# Side-chain swaps in a nanobody against a putative Holospora hydrolase

Target, a putative hydrolase from Holospora: MNEKVCGSLKSIYAMKDYIFKASQKERARLILFHGYGANGENLAPCGEYLHQKNPNLSVIVPDGHECFEGSSDRTGRQWFSLSAFCESDLLSANGYVSTLQYAIERSARVVAKRFESYMCDSVPLILAGFSQGAALACHLGLLHMPCSAVLGFSGFYRIRTQPVYFPKFWLYHGAKDDVVPLKALEFTCQDFFAHHLSLEQWVDLDAAHNISIDGLNHASAFLERTLNRSTYTK

Starting nanobody (VHH): EVQLVESGGGVVQPGGSLRLSCAASGFTFSLYFMYWYRQAAGIERELIATIAPGGKTAYVDSVKGRFTISRDNSENTMYLQMNSLRAEDTGLYYCARSLYGLLFLDYWGQGTLVTVSS

Predicted complex (target, then binder):
């Protein structure tokens, strides 16, 4: 698998992982996937906040493996393209969503390979993501990377393949989101309920397309409950 | 608040032209798929054309070659240039949006009327 190098001949962008190692006995590792056109550095403060609130949690905030297609800014990253579709996809009821699902699946295989050592470790894995990163985290947790929980921030995901794994889900959305409308959460939850997935949801009435401090506090509370219940099944 | 407001409809003779506009507000227009639909009296609303966030377009066969969809993201406006109009093009024309394609149309305009008659 080849990593892409973004940038001019004057500099070469190197992908980075921002890592916050547990300050107490490590009880879980959380991978936090950023949104379209962002990078690990942009989302690292959210990861650090979760780490500080949960001292037994290591948090990894990786850079997306693709250059951002929306600009020549060499620091922008993505996990999968939002524009890799053909004209016939535009006229069919499911055409774009199917193409998007294929792009997510290809990205998920790259990510699962990149972090495969975490799947063989006795320390539980948690996946989280913002926006397109939330869709990726959901897809990974259902089909590719066994984990204890998935936290989705401001995303949209439709289940098109029968789930293989059944982690606990926590989904956050801003009610004023003008990029991914609150209705997207409703569609996501419909699929999740239809597949009998364990799901909590939380809507920040004052937030837009962003992770609020209140959202991070609720996410931290969910993580604490999840870590403290590791000794019981179901 | 999301708004989609169509304009530019009117009465035109067969073979004539009209340009419709759809003014959008209250959302990040450049990220959305945009659609034109039309509805003749007593008939189901039908898709005519679509334009993706990146500018890719698609048309149903009945309008291909005669209609051109376009968008101006700086003005949050979508357009439909209609040439070589026919009586069968008469109807109420709607714009609609979706973040994720045809299954997820979540907002519609009120429509603008196009009448093609001699």
């Amino acid at each position: 698998m080849n990593e892409k190098v973004c940038g001019s001949l004057k500099s070469i962008y190197a992908m980075k992982d921002y890592i916050f190692k547990a300050s107490q006995k490590e009880r879980a590792r959380l991978i936090l996937f950023h949104g379209y056109g962002a990078n690990g550095e942009n989302l690292a403060p959210c990861g650090e906040y979760l780490h500080q609130k949960n001292p037994n949690l290591s948090v990894i905030v990786p850079d997306g493996h693709e250059c951002f297609e929306g600009s020549s800014d060499r620091t922008g990253r993505q996990w999968f393209s939002l524009s890799a579709f053909c004209e016939s996809d535009l006229l069919s009821a499911n055409g774009y969503v199917s193409t998007l699902q294929y792009a997510i699946e290809r990205s998920a295989r790259v990510v699962a390979k990149r972090f495969e050592s975490y799947m063989c470790d006795s320390v539980p894995l948690i996946l989280a993501g913002f926006s397109q990163g939330a869709a990726l985290a959901c897809h990974l947790g259902l089909l590719h990377m066994p984990c204890s929980a998935v936290l989705g921030f401001s995303g949209f995901y439709r289940i098109r393949t029968q789930p293989v794994y059944f982690p606990k889900f926590w989904l956050y959305h801003g009610a004023k989101d003008d990029v991914v409308p609150l209705k997207a959460l409703e569609f996501t939850c419909q699929d999740f309920f239809a597949h009998h997935l364990s799901l909590e949801q939380w809507v920040d009435l004052d937030a837009a397309h962003n992770i609020s401090i209140d959202g991070l506090n609720h996410a931290s509370a969910f993580l604490e409950r999840t870590l403290n219940r590791s000794t019981y099944t179901k | 608040e999301v708004q989609l407001v169509e304009s530019g409809g009117g009465v035109v003779q067969p073979g004539g032209s009209l340009r419709l506009s759809c003014a959008a507000s209250g959302f990040t227009f450049s990220l959305y798929f945009m659609y034109w639909y039309r509805q003749a009296a007593g008939i189901e609303r039908e898709l005519i054309a679509t334009i993706a966030p990146g500018g890719k377009t698609a048309y149903v066969d009945s309008v291909k070659g005669r209609f051109t969809i376009s968008r101006d993201n700086s003005e949050n406006t979508m357009y439909l240039q209609m040439n070589s109009l026919r009586a069968e093009d008469t109807g109420l024309y709607y714009c609609a949006r979706s973040l994720y394609g045809l299954l997820f149309l979540d907002y519609w305009g009120q429509g603008t009327l196009v009448t093609v008659s001699s």

The site comprised a largely hydrophobic target stretch from Phe85 to Leu100, together with Phe156, Phe187 and the Asp178–Val180 loop. All three binder CDRs contributed. Numbering is sequential along each chain and follows no antibody scheme.

All structures and outcomes were computed predictions, not laboratory measurements. Each trial was compared with the parent, the best design up to that point.

## Trial 1: p.Ala52Tyr

The p.Ala52Tyr swap greatly reduced predicted binding, and the parent was kept. Ala52 in CDR2 had rested against target Phe85. The variant could not be placed reliably, so crowding by the much larger ring remained only a possible explanation.

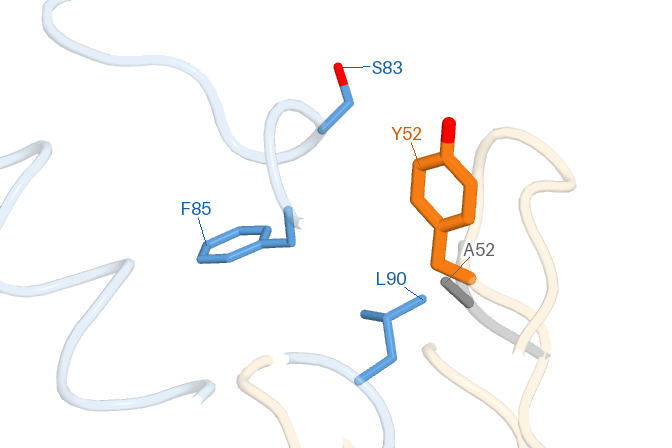
p.Ala52Tyr near target Ser83, Phe85 and Leu90, with the old side chain gray, the new one orange and target residues blue. Here and below, any dashes link polar atoms that lie close in one sampled model; some don't hold up in repeat predictions, and the text doesn't count them.

## Trial 2: p.Leu103Thr

Versus the parent, p.Leu103Thr was predicted to bind about equally well and was not retained. Leu103 in CDR3 had touched target Ala93 and Asn94. Threonine kept the Ala93 contact and added hydrogen bonding to that residue's backbone, perhaps offsetting the lost hydrophobic surface.

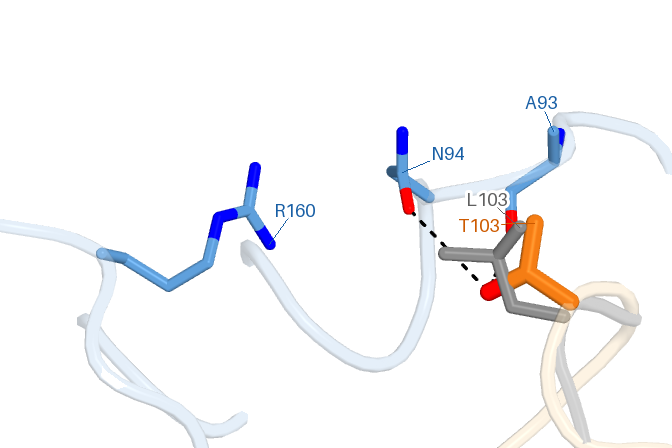
p.Leu103Thr with target Ala93, Asn94 and Arg160.

## Trial 3: p.Tyr32Phe

When p.Tyr32Phe was introduced, predicted binding improved, and the variant became the parent. Tyr32 in CDR1 had hydrogen-bonded to the backbone of target Val179, whereas phenylalanine made nonpolar contact with that residue.

The pose shifted. Binder Leu31 moved from target Val179 to Tyr36 and Phe68, and binder Pro53 reached target Ser83. Binder Thr28 lost its backbone pairing with target Asp178, and binder Leu99 left target Val180. Removing the hydroxyl may have freed CDR1 to find a better hydrophobic fit.

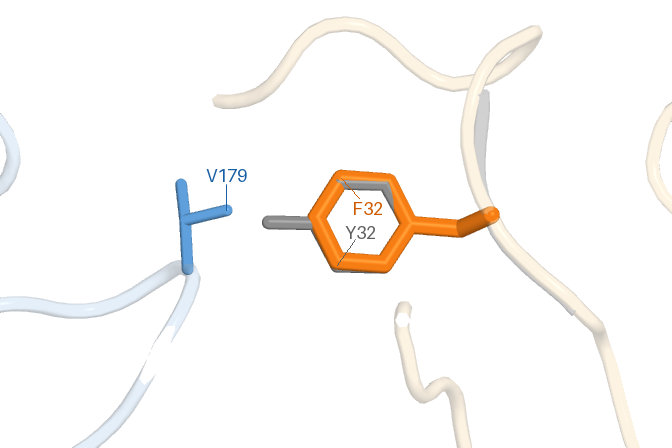
p.Tyr32Phe beside target Val179, with the old binder superimposed on the new pose.

## Trial 4: p.Phe33Leu + p.Leu99Tyr + p.Leu103Pro

Benchmarked against the parent, p.Phe33Leu + p.Leu99Tyr + p.Leu103Pro ranked lower for predicted binding and was dropped. Phe33 in CDR1 had spanned target Leu82, Phe85, Leu90 and Tyr96, of which leucine retained only Tyr96. In CDR3, position 99 moved from target Leu82 to Val179 and Val180, while position 103 exchanged target Ala93, Val97 and Phe156 for Phe187. The lost ring or the proline's backbone constraint could have been responsible, but neither was isolated.

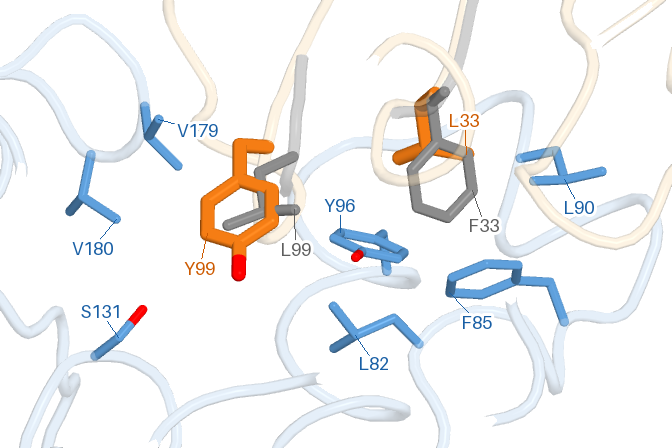
p.Phe33Leu + p.Leu99Tyr among target Leu82, Phe85, Leu90, Tyr96, Val179 and Val180.

## Trial 5: p.Lys56Arg

The p.Lys56Arg swap did essentially nothing to predicted binding, and the parent stood. Both residues at this CDR2 position hydrogen-bonded to the backbone of target Phe85, although arginine lost lysine's packing against Phe85 and Cys86. Either long, basic donor appeared adequate.

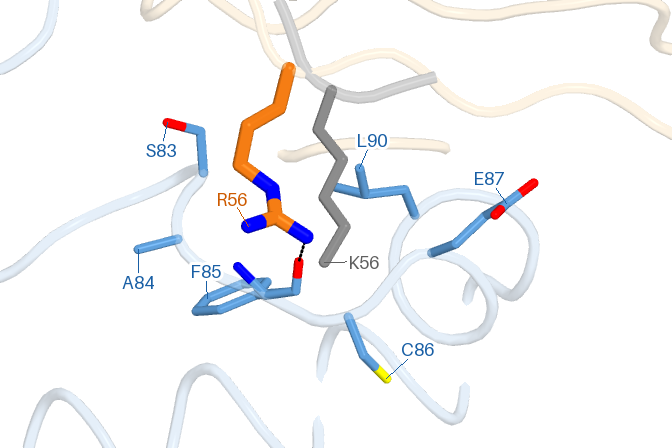
p.Lys56Arg alongside target Ser83 to Glu87 and Leu90.

## Trial 6: p.Thr50Val + p.Gly101Pro + p.Tyr107Val

Versus the parent, p.Thr50Val + p.Gly101Pro + p.Tyr107Val was predicted to bind far worse and was discarded. Val50 in CDR2 preserved contact with target Leu90. In CDR3, Pro101 pressed against target Tyr96, which glycine had only grazed, and Val107 lost the tyrosine's contact with target Asp178. Binder Phe33 also lost target Tyr96. Proline may have distorted the loop, though its share of the decline was unresolved.

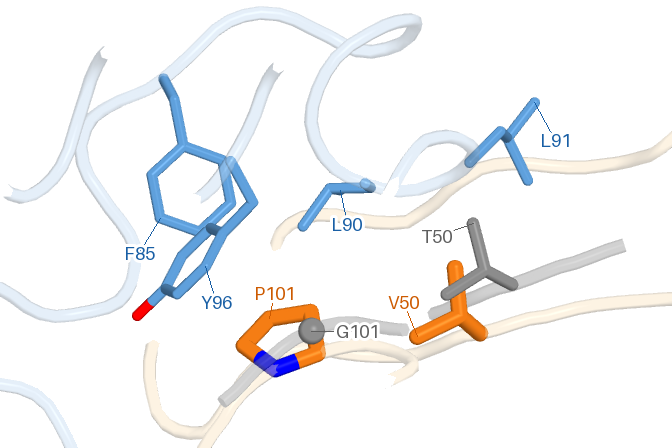
p.Thr50Val + p.Gly101Pro with target Phe85, Leu90, Leu91 and Tyr96.

## Trial 7: p.Leu99Phe

With p.Leu99Phe introduced, the computed verdict was a large improvement in binding, and this variant became the parent. Binder Leu99 had touched only target Leu82, while phenylalanine also reached Tyr36, Val179 and Val180. The ring probably filled a hydrophobic space between these target loops. Elsewhere, binder Phe33 traded target Phe85 for Ser83, and binder Asn73 gained a hydrogen bond to the backbone of target Gly70.

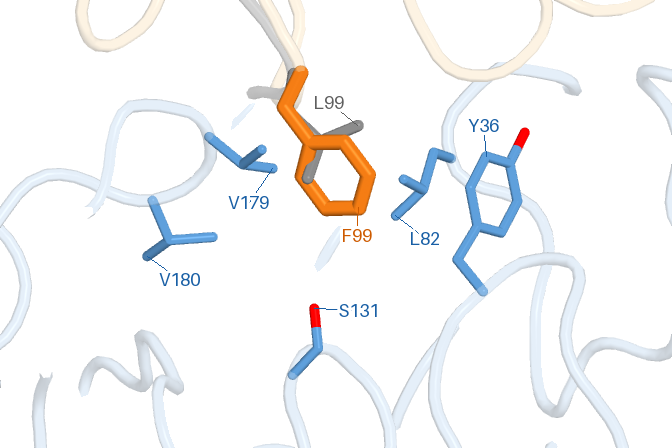
p.Leu99Phe among target Tyr36, Leu82, Ser131, Val179 and Val180.

## Trial 8: p.Lys56Arg

Benchmarked against the new parent, p.Lys56Arg ranked about equally for predicted binding and was not adopted. Arginine preserved lysine's hydrogen bond to the target Phe85 backbone and its contact with target Leu90. An added bond to the target Ser83 backbone brought no evident benefit, possibly because it merely replaced bonds to water.

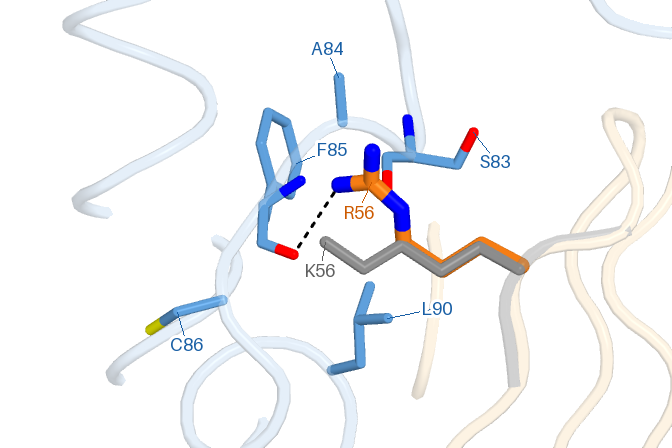
p.Lys56Arg near target Ser83, Ala84, Phe85, Cys86 and Leu90.

## Trial 9: p.Phe32Thr + p.Leu103Pro + p.Phe104Glu

The p.Phe32Thr + p.Leu103Pro + p.Phe104Glu combination sharply reduced predicted binding and was dropped. The pose shifted, leaving binder Thr32 and Pro103 without stable target contacts. Binder Phe104 had lain against target Phe156, Pro181, Ala184 and Phe187, but glutamate kept only Phe187. Placing a charge on this nonpolar patch was plausibly costly, as were the contacts lost at the other two positions.

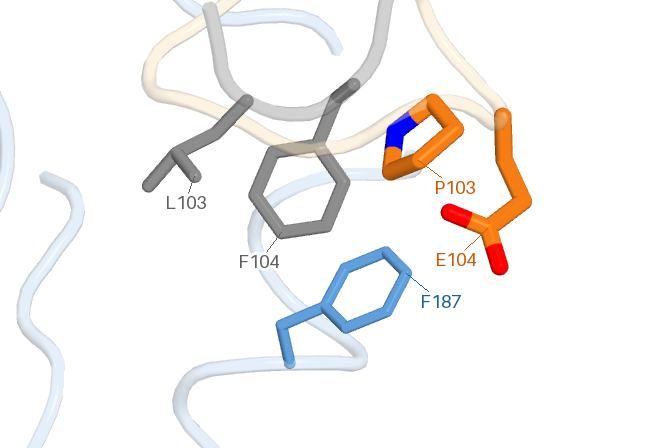
p.Leu103Pro + p.Phe104Glu with target Phe187, the old binder overlaid on the new pose.

## Trial 10: p.Leu102Pro + p.Leu103Val + p.Asp106Arg

Versus the parent, p.Leu102Pro + p.Leu103Val + p.Asp106Arg was predicted to bind better, and all three CDR3 swaps were carried forward. Binder Pro102 kept leucine's contacts with target Leu91, Ser92 and Ala93 and added Leu90 and Tyr96. Binder Val103 retained target Ala93, Tyr96 and Phe156 but lost Val97. Position 106, previously in marginal contact with target Pro181, had no persistent partner. Binder Tyr35 gained a hydrogen bond to the target Leu90 backbone. Proline may have stabilized a well-fitting turn, but no single swap could be credited.

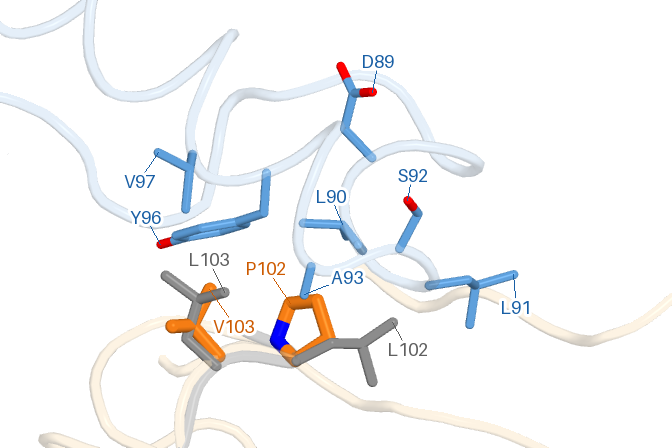
p.Leu102Pro + p.Leu103Val beside target Asp89 to Ala93, Tyr96 and Val97.

## Trial 11: p.Ala52Thr

When p.Ala52Thr was introduced, predicted binding was impaired, and the parent was kept. Binder Ala52 had only brushed target Ser83, whereas threonine contacted both Ser83 and Leu90. These added contacts did not explain the decline, although the earlier tyrosine result also suggested limited room here.

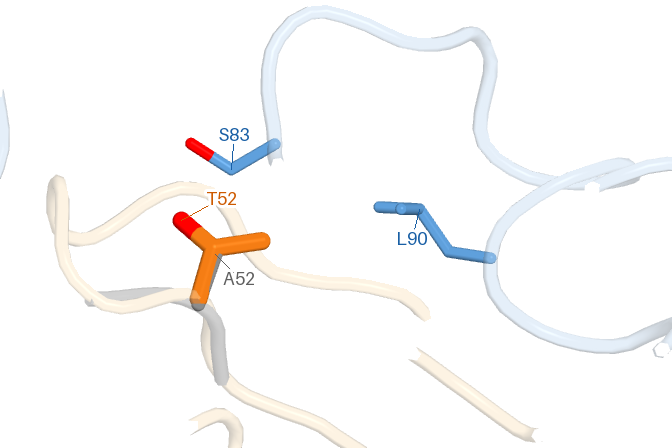
p.Ala52Thr with target Ser83 and Leu90.

## Trial 12: p.Tyr100Phe

Benchmarked against the parent, p.Tyr100Phe ranked lower for predicted binding and was not retained. The CDR3 ring still met target Tyr96, Leu100, Phe156 and Val180 but no longer reached Leu82. The hydroxyl may have completed the fit, although no hydrogen bond to the target was identified for it.

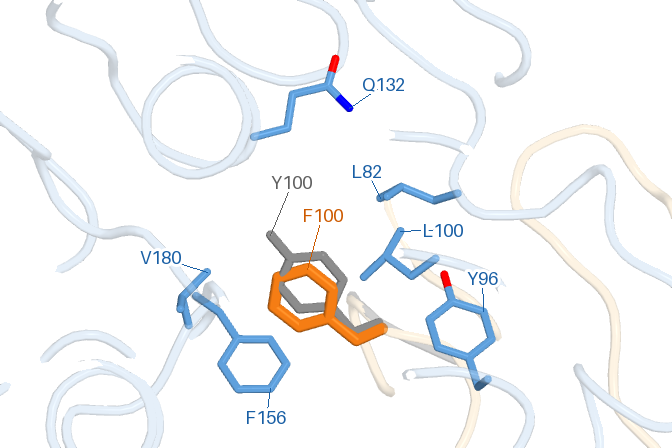
p.Tyr100Phe among target Leu82, Tyr96, Leu100, Gln132, Phe156 and Val180.

## Trial 13: p.Phe33Leu + p.Ala58Gly + p.Gly101Phe

The p.Phe33Leu + p.Ala58Gly + p.Gly101Phe combination greatly reduced modelled binding and was discarded. Binder Phe101 reached target Phe156 and Val180 in a shifted pose. Position 33 exchanged target Leu82, Ser83, Leu90 and Tyr96 for Phe85, and position 58 lost target Glu87, Leu90 and Leu91. Binder Tyr35 and Lys56 lost their hydrogen bonds to the target backbone. Bulk at 101 may have displaced a binder already loosened by the two smaller side chains.

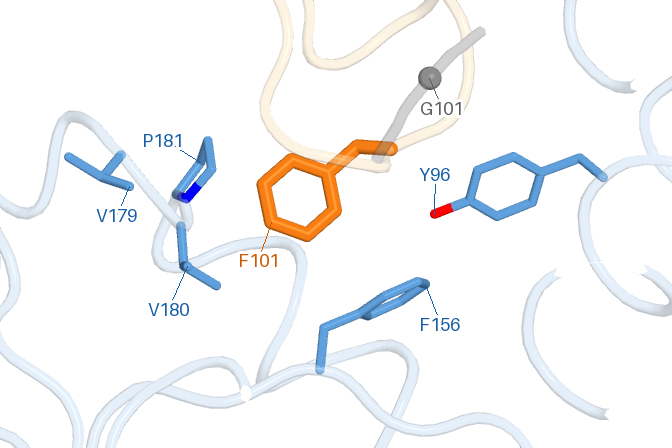
p.Gly101Phe near target Tyr96, Phe156 and Val179 to Pro181, with the old binder superimposed on the new pose.

## Trial 14: p.Arg97Leu + p.Phe99Tyr + p.Phe104Leu

Versus the parent, p.Arg97Leu + p.Phe99Tyr + p.Phe104Leu was predicted to bind far worse and was dropped. Replacing binder Arg97 removed a salt bridge to target Asp178 and a hydrogen bond to its backbone. Binder Tyr99 kept the ring's contacts and added a hydrogen bond to target Ser131, while position 104 lost target Pro181 and Lys183. The missing charge pair and smaller hydrophobic surface were plausible causes, but a penalty for burying the new hydroxyl could not be excluded.

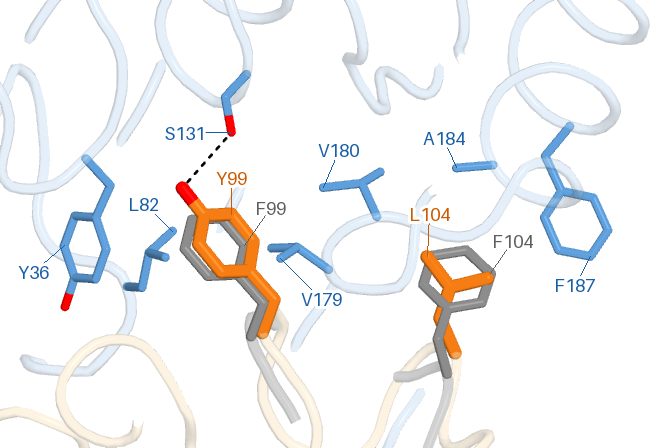
p.Phe99Tyr + p.Phe104Leu with target Tyr36, Leu82, Ser131, Val179, Val180, Ala184 and Phe187.

## Trial 15: p.Ala52Asn + p.Pro53Trp + p.Arg106Met

With p.Ala52Asn + p.Pro53Trp + p.Arg106Met introduced, the computed verdict was weaker binding, and the parent stood. Binder Asn52, like alanine, only skimmed target Ser83. Binder Trp53 extended from target Tyr36 to Glu69, Gly70 and Ser83, and binder Met106 reached target Asp178. However, binder Leu31 lost target Tyr36, and framework Lys64 lost its salt bridge to target Glu87. These losses may have outweighed the gains.

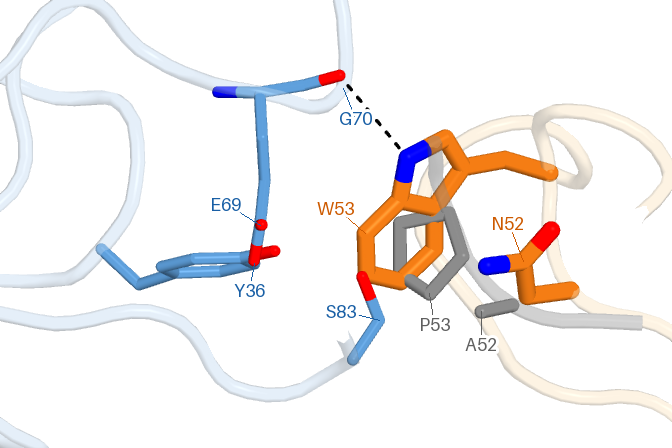
p.Ala52Asn + p.Pro53Trp near target Tyr36, Glu69, Gly70 and Ser83.

## Final design: p.Tyr32Phe + p.Leu99Phe + p.Leu102Pro + p.Leu103Val + p.Asp106Arg

The trial 10 variant was the overall best. Its interface was modelled with confidence, and its predicted binding was far better than that of the starting nanobody.

Final sequence: EVQLVESGGGVVQPGGSLRLSCAASGFTFSLFFMYWYRQAAGIERELIATIAPGGKTAYVDSVKGRFTISRDNSENTMYLQMNSLRAEDTGLYYCARSFYGPVFLRYWGQGTLVTVSS

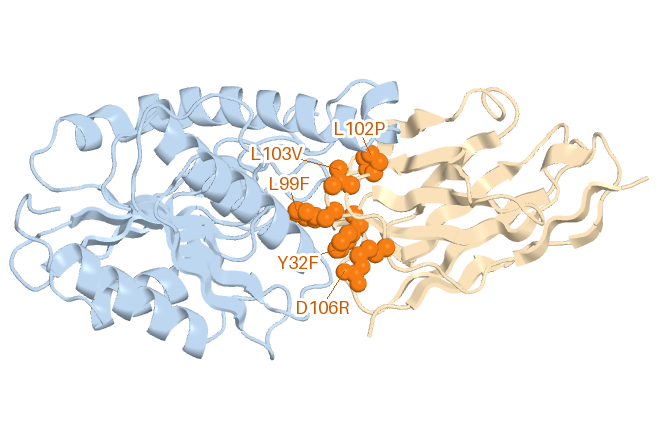
The final complex, with the target pale blue, the binder pale orange and side chains that differ from the start shown as orange spheres.

The predictions favored an aromatic core on the binder: Phe99 bridging target Tyr36, Leu82, Val179 and Val180; Tyr100 against target Tyr96, Leu100 and Phe156; Phe104 on the patch around target Phe187; and Phe33 over target Leu90 and Tyr96. Hydroxyl preference depended on position, with phenylalanine favored at 32 and tyrosine at 100. Binder Pro102 and Val103, supported only as part of a combination, supplied compact nonpolar contacts around target Ala93. Polar links joined binder Arg97 to target Asp178, binder Lys64 to target Glu87, and either lysine or arginine at binder position 56 to the target backbone.

The predictions disfavored enlarging binder Ala52. With less certainty, because the swaps came in groups, they also disfavored replacing binder Gly101 or Arg97, placing proline at 103, and removing the rings at 32, 33 or 104. Additional contacts alone did not ensure better predicted binding.